User: The target is a CheY-like chemotaxis protein from an unclassified Rhodanobacter.

Target sequence: MMANKPFGQQEDVSPSALVVEDNSLVAETIADGLTAIGYTSVETVGSIKAALDAVNSENIDLAVIETDVRGHSTEPVLNALDAKDVAHVVASSHGCNPLPGHAPYLQKPFGLNQLKSAVDQARHQASIRSWNRLH

Starting binder: SIYTLYYIRKGNYLVLRLQDGDGKIVGFIIFPVKKKSDEEVKEIVKKVYEEYKNEGLSAEELVDKLQEELKNYFLNNQ

Predicted complex (target, then binder):
Amino acid sequence: MMANKPFGQQEDVSPSALVVEDNSLVAETIADGLTAIGYTSVETVGSIKAALDAVNSENIDLAVIETDVRGHSTEPVLNALDAKDVAHVVASSHGCNPLPGHAPYLQKPFGLNQLKSAVDQARHQASIRSWNRLH
Amino acid sequence: SIYTLYYIRKGNYLVLRLQDGDGKIVGFIIFPVKKKSDEEVKEIVKKVYEEYKNEGLSAEELVDKLQEELKNYFLNNQ
């Protein structure tokens, strides 16, 4: 198994990320962390509608989503990401992840190393899912 | 020290950012913080950082230490 080389990784691409978070300071910090990890294009959105618009209209290589924004569950965004096999991480202030599925989960407080580990895990999970869909 | 720590707060969140001498982010922590004034939070962060900043820790070790020590101030209060 080539766990360190998912589909498309050897291409000369500019990997893009989406951050779904309504606190602008938190969103900007996660975006800066993703830039430090190697994502050259990072977009932040603060609403379910903006998140769905981005997922449905753009090529996104990785998303970090809060469990809710503006009082609304981000489950619709999770469903859209799953439908497109987009790697994603869930971030939360809660003691457990209220969203369904097995996405890597970051409980606040967290830092750059925890973000990096979660992103690596999310990319691995997405590559396995894409393989299973082809078979 | 070879690091600079930045403190930024908005709403119920505190962000600590650690940067090296070139300005590159080498660590951060996002804390949920409730029921404490900005001045109280600033004094707690300053106190804990001053205890550890000169102990020769790597960026990763320093961030991990700050995270553990600050949990008791920010997450264990009501």
């Amino acid at each position: 198994m080539m766990a360190n080389k998912p589909f498309g990784q050897q291409e000369d691409v500019s990997p893009s990320a989406l951050v779904v978070e309504d606190n602008s300071l938190v969103a900007e910090t996660i975006a800066d962390g993703l830039t430090a990890i190697g994502y050259t294009s990072v977009e932040t959105v603060g609403s379910i509608k903006a998140a769905l618009d981005a997922v449905n209209s753009e090529n996104i290589d990785l998303a970090v989503i809060e469990t809710d924004v503006r009082g609304h569950s981000t489950e619709p965004v999770l469903n859209a990401l799953d439908a497109k096999d987009v790697a994603h991480v869930v971030a939360s202030s809660h003691g457990c992840n209220p969203l369904p599925g097995h996405a890597p989960y970051l409980q606040k407080p967290f830092g750059l190393n925890q973000l990096k580990s979660a992103v690596d895990q999310a990319r691995h999970q997405a590559s396995i899912r894409s393989w299973n869909r082809l078979h | 020290s070879i690091y600079t720590l930045y403190y930024i707060r908005k709403g119920n969140y505190l962000v600590l950012r650690l940067q090296d001498g070139d300005g590159k982010i080498v660590g951060f922590i996002i804390f949920p913080v409730k029921k404490k004034s900005d001045e109280e939070v600033k004094e707690i962060v300053k106190k804990v950082y001053e205890e550890y900043k000169n102990e020769g820790l790597s960026a990763e070790e320093l961030v991990d230490k700050l995270q553990e020590e600050l949990k008791n101030y920010f997450l264990n209060n009501q």

Expert: All structures and binding effects described here are computed predictions, not laboratory measurements.

User: What do Arg17His, Ile30Tyr and Glu60Arg do to the binder?

Expert: Predicted affinity falls sharply. Originally, Arg17 forms a salt bridge with target Asp32, Ile30 sits against target Val26 and Phe110, and Glu60 meets target Asn113. Tyrosine may be too bulky there, but this candidate cannot be placed reliably, so the cause is uncertain.

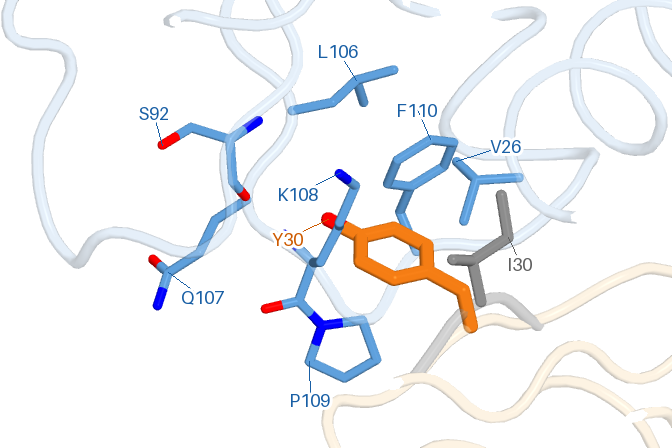
Ile30Tyr overlaid on the earlier pose near target Val26 and Phe110, with the old side chain gray, the new orange and target residues blue. Dashes in these pictures mark polar contacts in a single prediction; the text goes by what most predictions agree on, which may be fewer bonds.

User: How about Arg9Leu, Ile30Val and Gln67Asn?

Expert: This candidate is predicted to bind worse. On strand 3, the smaller Val30 keeps its backbone hydrogen bond to target Phe110 but loses packing against target Ile30 and Phe110. On helix 2, Asn67 touches target Pro109 without glutamine's hydrogen bond, while Leu9 gives up only a marginal contact.

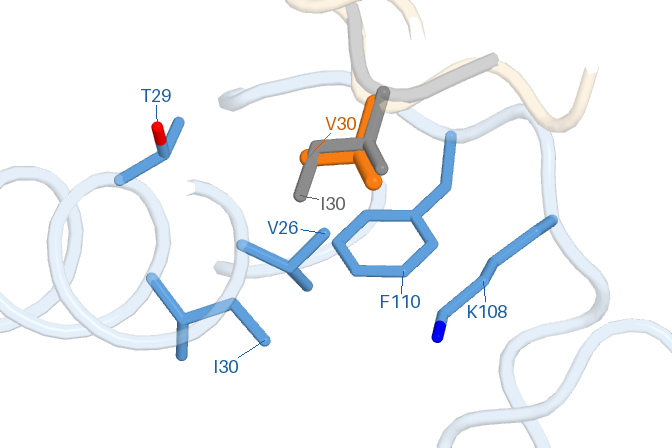
Ile30Val beside target Val26, Ile30 and Phe110.

User: And Ile30Val with Glu60Pro and Gln67Arg?

Expert: Together they are predicted to be neutral, so the starting design remains the current lead. Val30 retains packing against target Phe110 here, and Arg67 trades a hydrogen bond for packing against target Pro109 and Phe110. Pro60 only grazes target Asn113. Gains and losses may cancel.

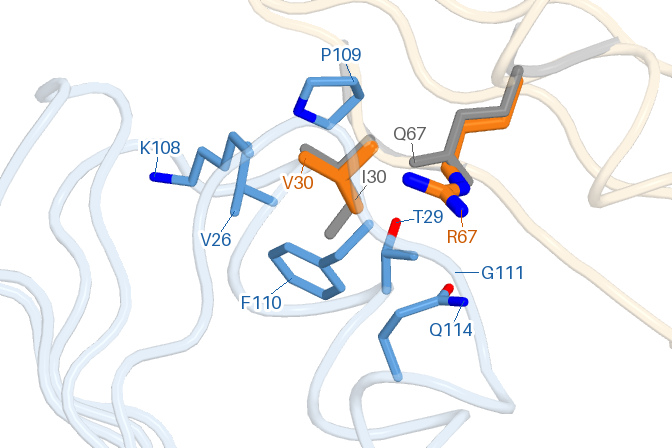
Ile30Val and Gln67Arg near target Val26, Pro109 and Phe110.

User: What happens with Gly27Val, Phe31Trp and Pro32Gln?

Expert: These strand 3 replacements are predicted to be strongly deleterious. Trp31 still meets target Pro109, but Gln32 loses proline's fit against target Lys108 and Pro109, and Val27 loses a faint contact with target Leu112. Binder Leu75 also leaves target Pro109, suggesting a looser fit around that loop.

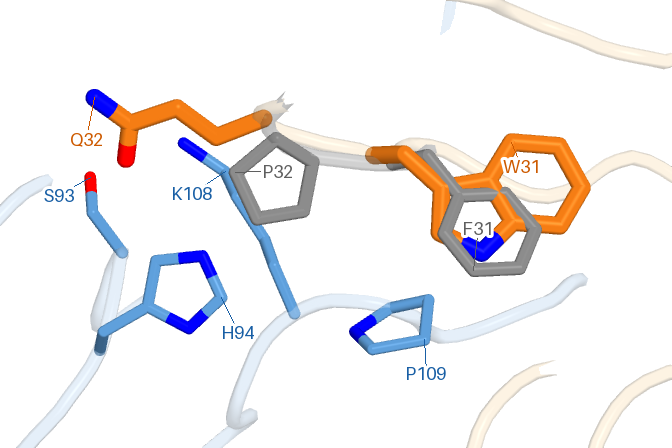
Pro32Gln and Phe31Trp near target Ser93, Lys108 and Pro109.

User: What about Val15Tyr, Phe28Tyr and Leu75Trp?

Expert: The result is a far poorer predicted binder, with no dependable placement. In the current lead, Val15 lies against target Leu25 and Thr29, Phe28 against a patch including target Phe110 and Leu115, and Leu75 against target Pro109. All three grow, so crowding is plausible.

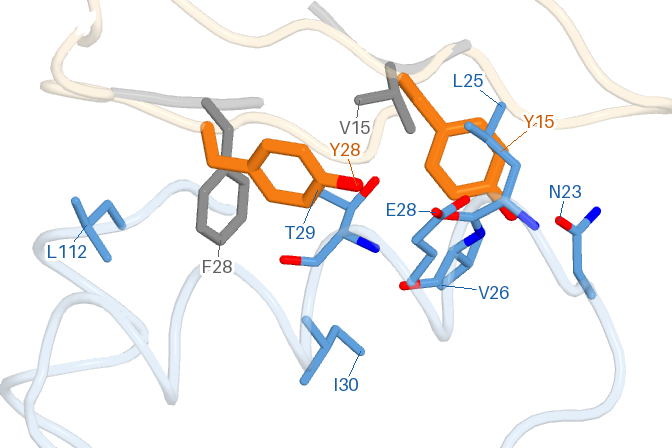
Phe28Tyr and Val15Tyr overlaid on the earlier pose near target Leu25, Thr29 and Leu112.

User: How do Val15Leu, Ile29Phe and Glu51Tyr fare?

Expert: They are predicted to destabilize the complex greatly, leaving its arrangement unresolved. Ile29 originally just brushes the target, and Glu51 on helix 1 makes no lasting contact. Leucine may overfill the space Val15 occupies beside the target helix, though its effect is not isolated.

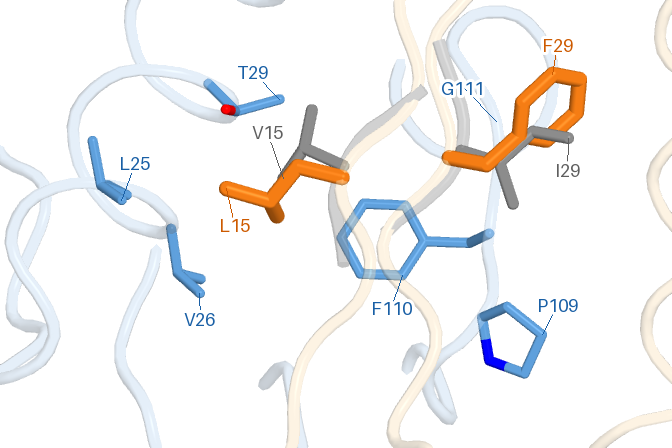
Val15Leu and Ile29Phe with target Leu25, Thr29 and Phe110.

User: And Arg9Leu, Val15His and Pro32Tyr?

Expert: Predicted affinity drops steeply, and no trustworthy pose emerges. Binder position 15 again grows, while the compact proline against target Lys108 and Pro109 becomes a large aromatic. Either could spoil the fit.

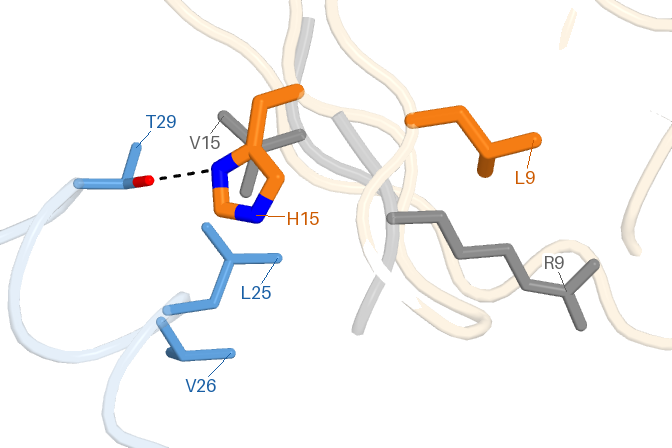
Val15His and Arg9Leu with target Leu25, Val26 and Thr29.

User: What of Gly27Glu, Phe28Ile and Glu60Met?

Expert: This candidate is predicted to bind much worse, and its contacts cannot be assigned with confidence. Isoleucine probably cannot cover the broad patch under Phe28, and Glu27 may bring charge near the nonpolar target Leu112. Met60 replaces a contact partner of target Asn113.

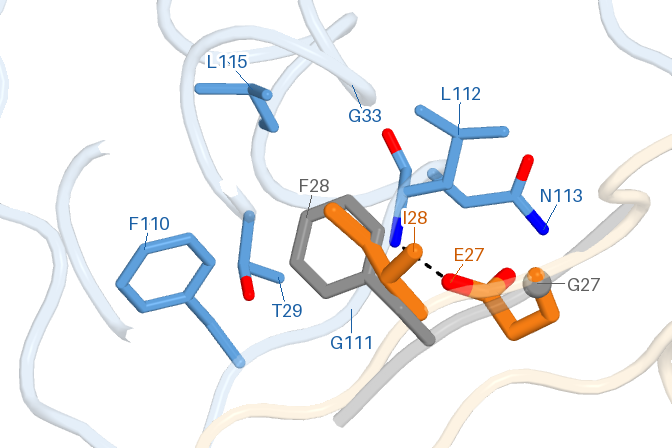
Phe28Ile and Gly27Glu with target Phe110, Leu112 and Leu115.

User: What do Val15Ser, Arg17Lys and Gln67Arg do?

Expert: Predicted affinity rises greatly, making this the current lead. On strand 2, Ser15 keeps valine's packing partners and adds a hydrogen bond to target Thr29, while Lys17 forms salt bridges with target Glu28 as well as Asp32. A small hydroxyl and a flexible positive charge appear to suit this partly acidic helix.

Arg67 lies along target Pro109, Phe110 and Gln114. Binder Glu60 and Asp64 gain hydrogen bonds to target Asn113 and Gln114, respectively, though binder Tyr13 loses one to target Lys108. No single replacement can take the credit.

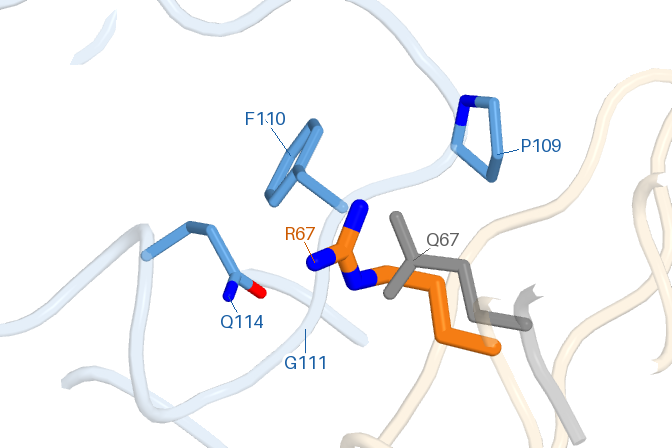
Gln67Arg beside target Pro109, Phe110 and Gln114.

User: From there, what about Ile8Lys, Lys10Asp and Leu16Ala?

Expert: Predicted affinity is essentially unchanged, so the current lead stays. On strand 1, Lys8 and Asp10 both preserve packing against target Leu25, although Lys10's hydrogen bond to target Ser24 disappears. Neither residue at binder position 16 engages the target consistently.

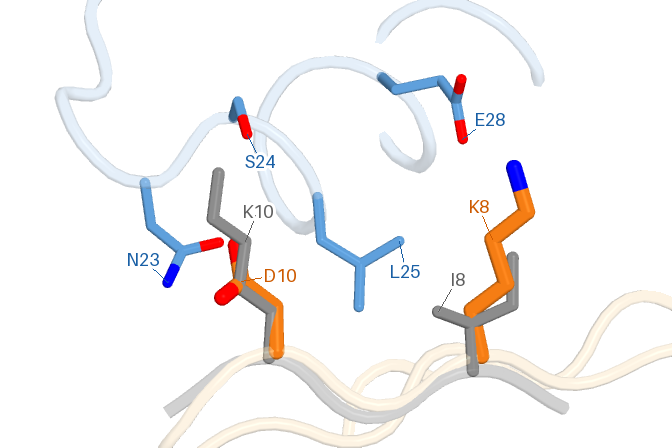
Lys10Asp and Ile8Lys near target Ser24, Leu25 and Glu28.

User: And Tyr13Met, Glu60Asp and Leu66Ile?

Expert: The set is predicted to be strongly deleterious. Met13 on strand 2 still meets target Val26 and Lys108 but lacks tyrosine's hydrogen bond to target Ser93. Binder Asp60 and Asp64 lose the hydrogen bonds to target Asn113 and Gln114, and binder Leu75 leaves target Pro109. These losses may add up, or Ile66, outside the interface, may disturb helix 2.

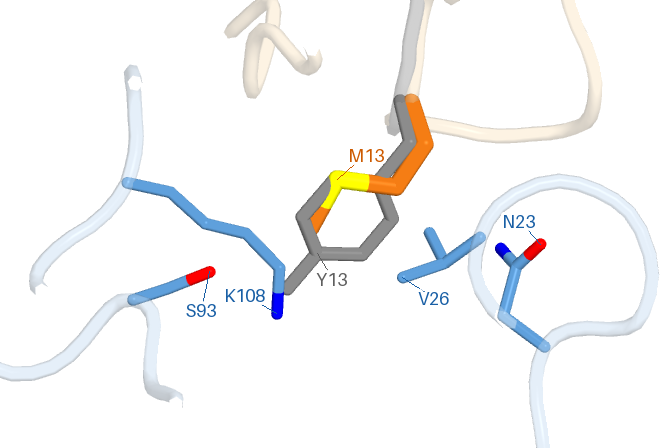
Tyr13Met near target Val26, Ser93 and Lys108.

User: How about Lys10Asp, Ile25Leu and Glu60Asp?

Expert: This is a better predicted binder and becomes the current lead. Asp10 hydrogen-bonds to target Asn23 instead of Ser24, and the binder's loop residue Leu25 reaches target Ala36 in addition to Asp32. Those changes may outweigh Asp60's fading contact with target Asn113.

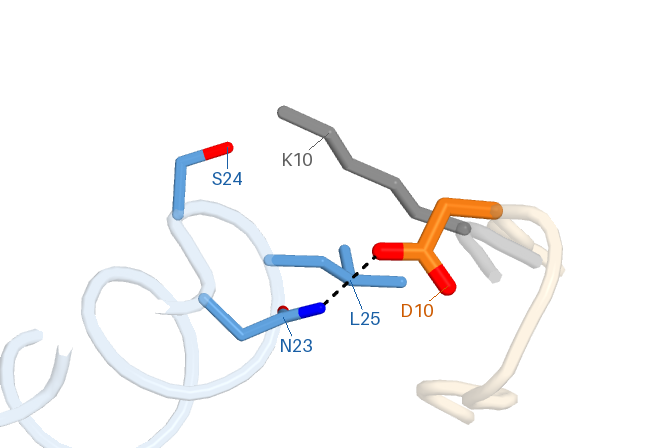
Lys10Asp beside target Asn23, Ser24 and Leu25.

User: What follows from Arg9Met, Asp64Thr and Leu75Phe?

Expert: They are predicted to destabilize the complex substantially. Met9, like arginine, only skims target Leu25, but on helix 2, Thr64 and Phe75 lose their hold on the target. Binder Arg67 leaves target Phe110, binder Lys71 leaves target Pro109, and binder Phe28 loses a backbone hydrogen bond with target Leu112. Helix 2 may shift, and a new hydrogen bond from binder Asp60 to target Asn113 apparently cannot compensate.

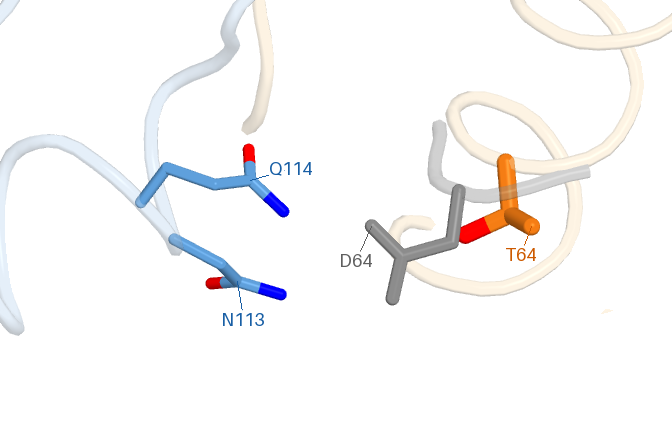
Asp64Thr near target Asn113 and Gln114.

User: And Asp10Glu, Ile29Tyr and Phe31Ile?

Expert: Predicted affinity falls a long way. The local contacts do not explain it: Glu10 hydrogen-bonds to target Ser24 and Leu25 instead of Asn23, Tyr29 settles against target Phe110 and Gly111, and Ile31 still meets target Pro109. The cost may lie in binder Arg67 and Lys71 losing their packing against that loop.

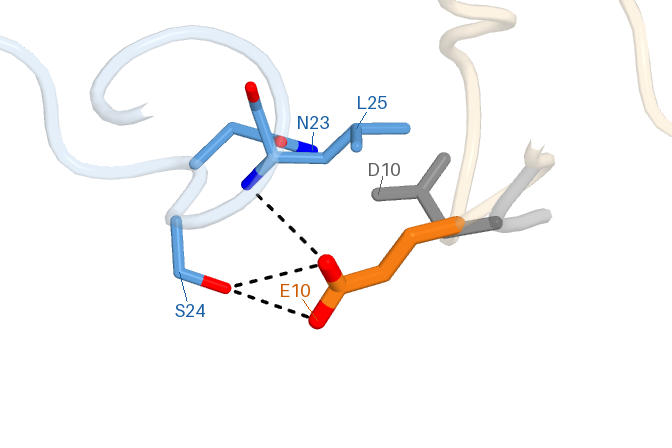
Asp10Glu beside target Asn23, Ser24 and Leu25.

User: What about Arg9Gln, Phe28Leu and Asp64Ser?

Expert: That gives a much poorer predicted binder. Leu28 keeps target Thr29 and Phe110 but loses target Gly33, Gly111, Leu112 and Leu115, along with the backbone hydrogen bond to Leu112. Binder positions 9 and 64 have only glancing contacts to lose, so the missing ring is the likeliest cause.

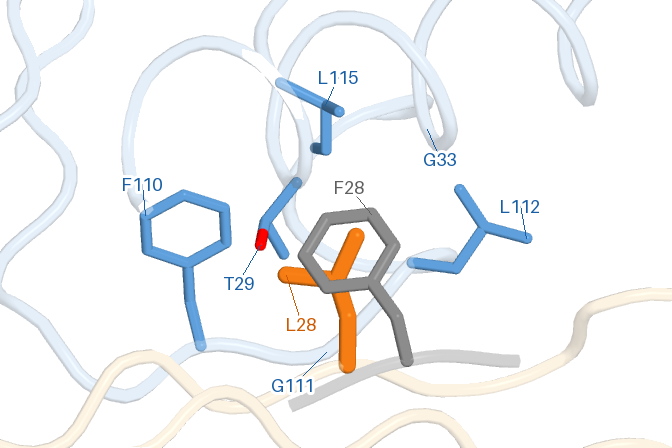
Phe28Leu among target Thr29, Phe110, Leu112 and Leu115.

User: How do Ile8Lys, Tyr13Met and Glu50Asp fare?

Expert: They are predicted to be beneficial, and all three enter the current lead. Lys8 keeps its packing against target Leu25 and adds a salt bridge to target Glu28, which binder Lys17 also regains. This charge pairing may outweigh the loss of contacts from binder positions 10 and 13 to target Asn23. Met13 retains target Val26 and Lys108, and may cost less now because the tyrosine it replaces already lacks the bond to target Ser93. Asp50 lies outside the interface.

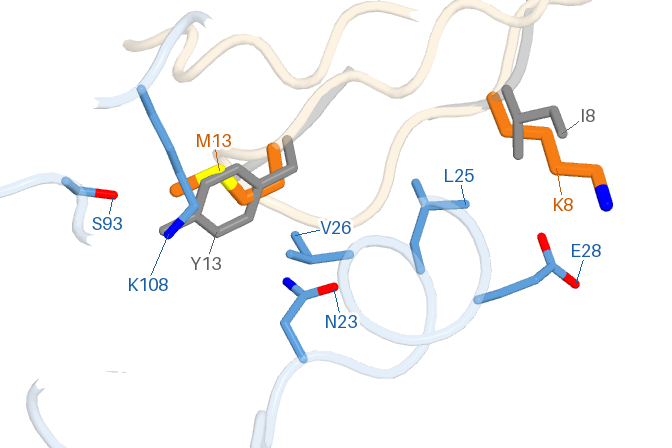
Tyr13Met and Ile8Lys near target Leu25, Val26, Glu28 and Lys108.

User: And Ile29Val, Ile30Gln and Phe31Met?

Expert: This candidate is predicted to bind far worse. Val29 and Met31 keep their predecessors' contacts, but Gln30 loses target Thr29 and Ile30 despite retaining the backbone bond to target Phe110. A polar amide probably suits this largely nonpolar site poorly. Binder Lys8 also loses its salt bridge, and binder Lys17 its contact with target Thr29.

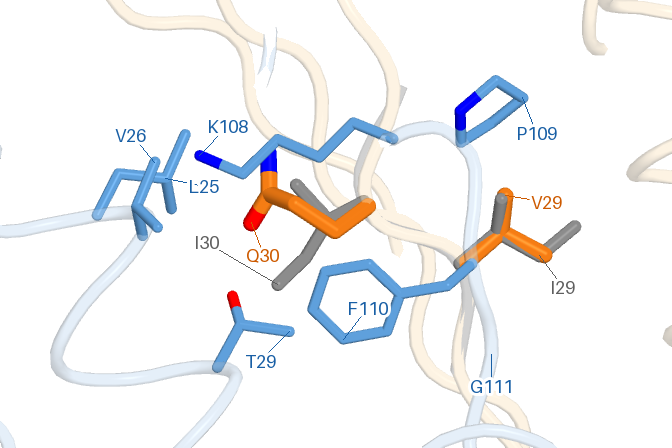
Ile30Gln and Ile29Val near target Val26, Thr29 and Phe110.

User: Which design is best overall, and what does this target want?

Expert: The best carries Ile8Lys, Lys10Asp, Tyr13Met, Val15Ser, Arg17Lys, Ile25Leu, Glu50Asp, Glu60Asp and Gln67Arg. It is predicted to bind far better than the start, with a confidently modelled interface.

Its sequence: SIYTLYYKRDGNMLSLKLQDGDGKLVGFIIFPVKKKSDEEVKEIVKKVYDEYKNEGLSADELVDKLREELKNYFLNNQ

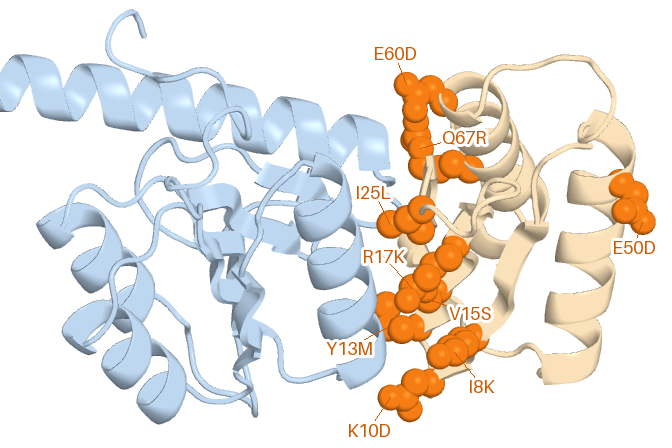
The final complex, with the target pale blue, the binder pale orange and side chains that differ from the start as orange spheres.

The predictions favor a nonpolar center on binder strand 3: Phe28 and Ile30 cover the surface around target Thr29 and Phe110, with backbone hydrogen bonds to target Leu112 and Phe110. Binder Phe31, Pro32, Arg67 and Lys71 surround target Pro109 with rings and long side chains. Facing the target helix, the favored combination is a small hydrogen-bonding Ser15, Met13 against target Val26, and Lys8 and Lys17 opposite the acidic target Glu28 and Asp32.

The predictions disfavor larger residues at binder position 15, replacing binder Phe28 or Pro32, bulky or polar residues at binder position 30, and changes that draw helix 2 off the target loop. Because the replacements always come in groups, each of these preferences remains an inference.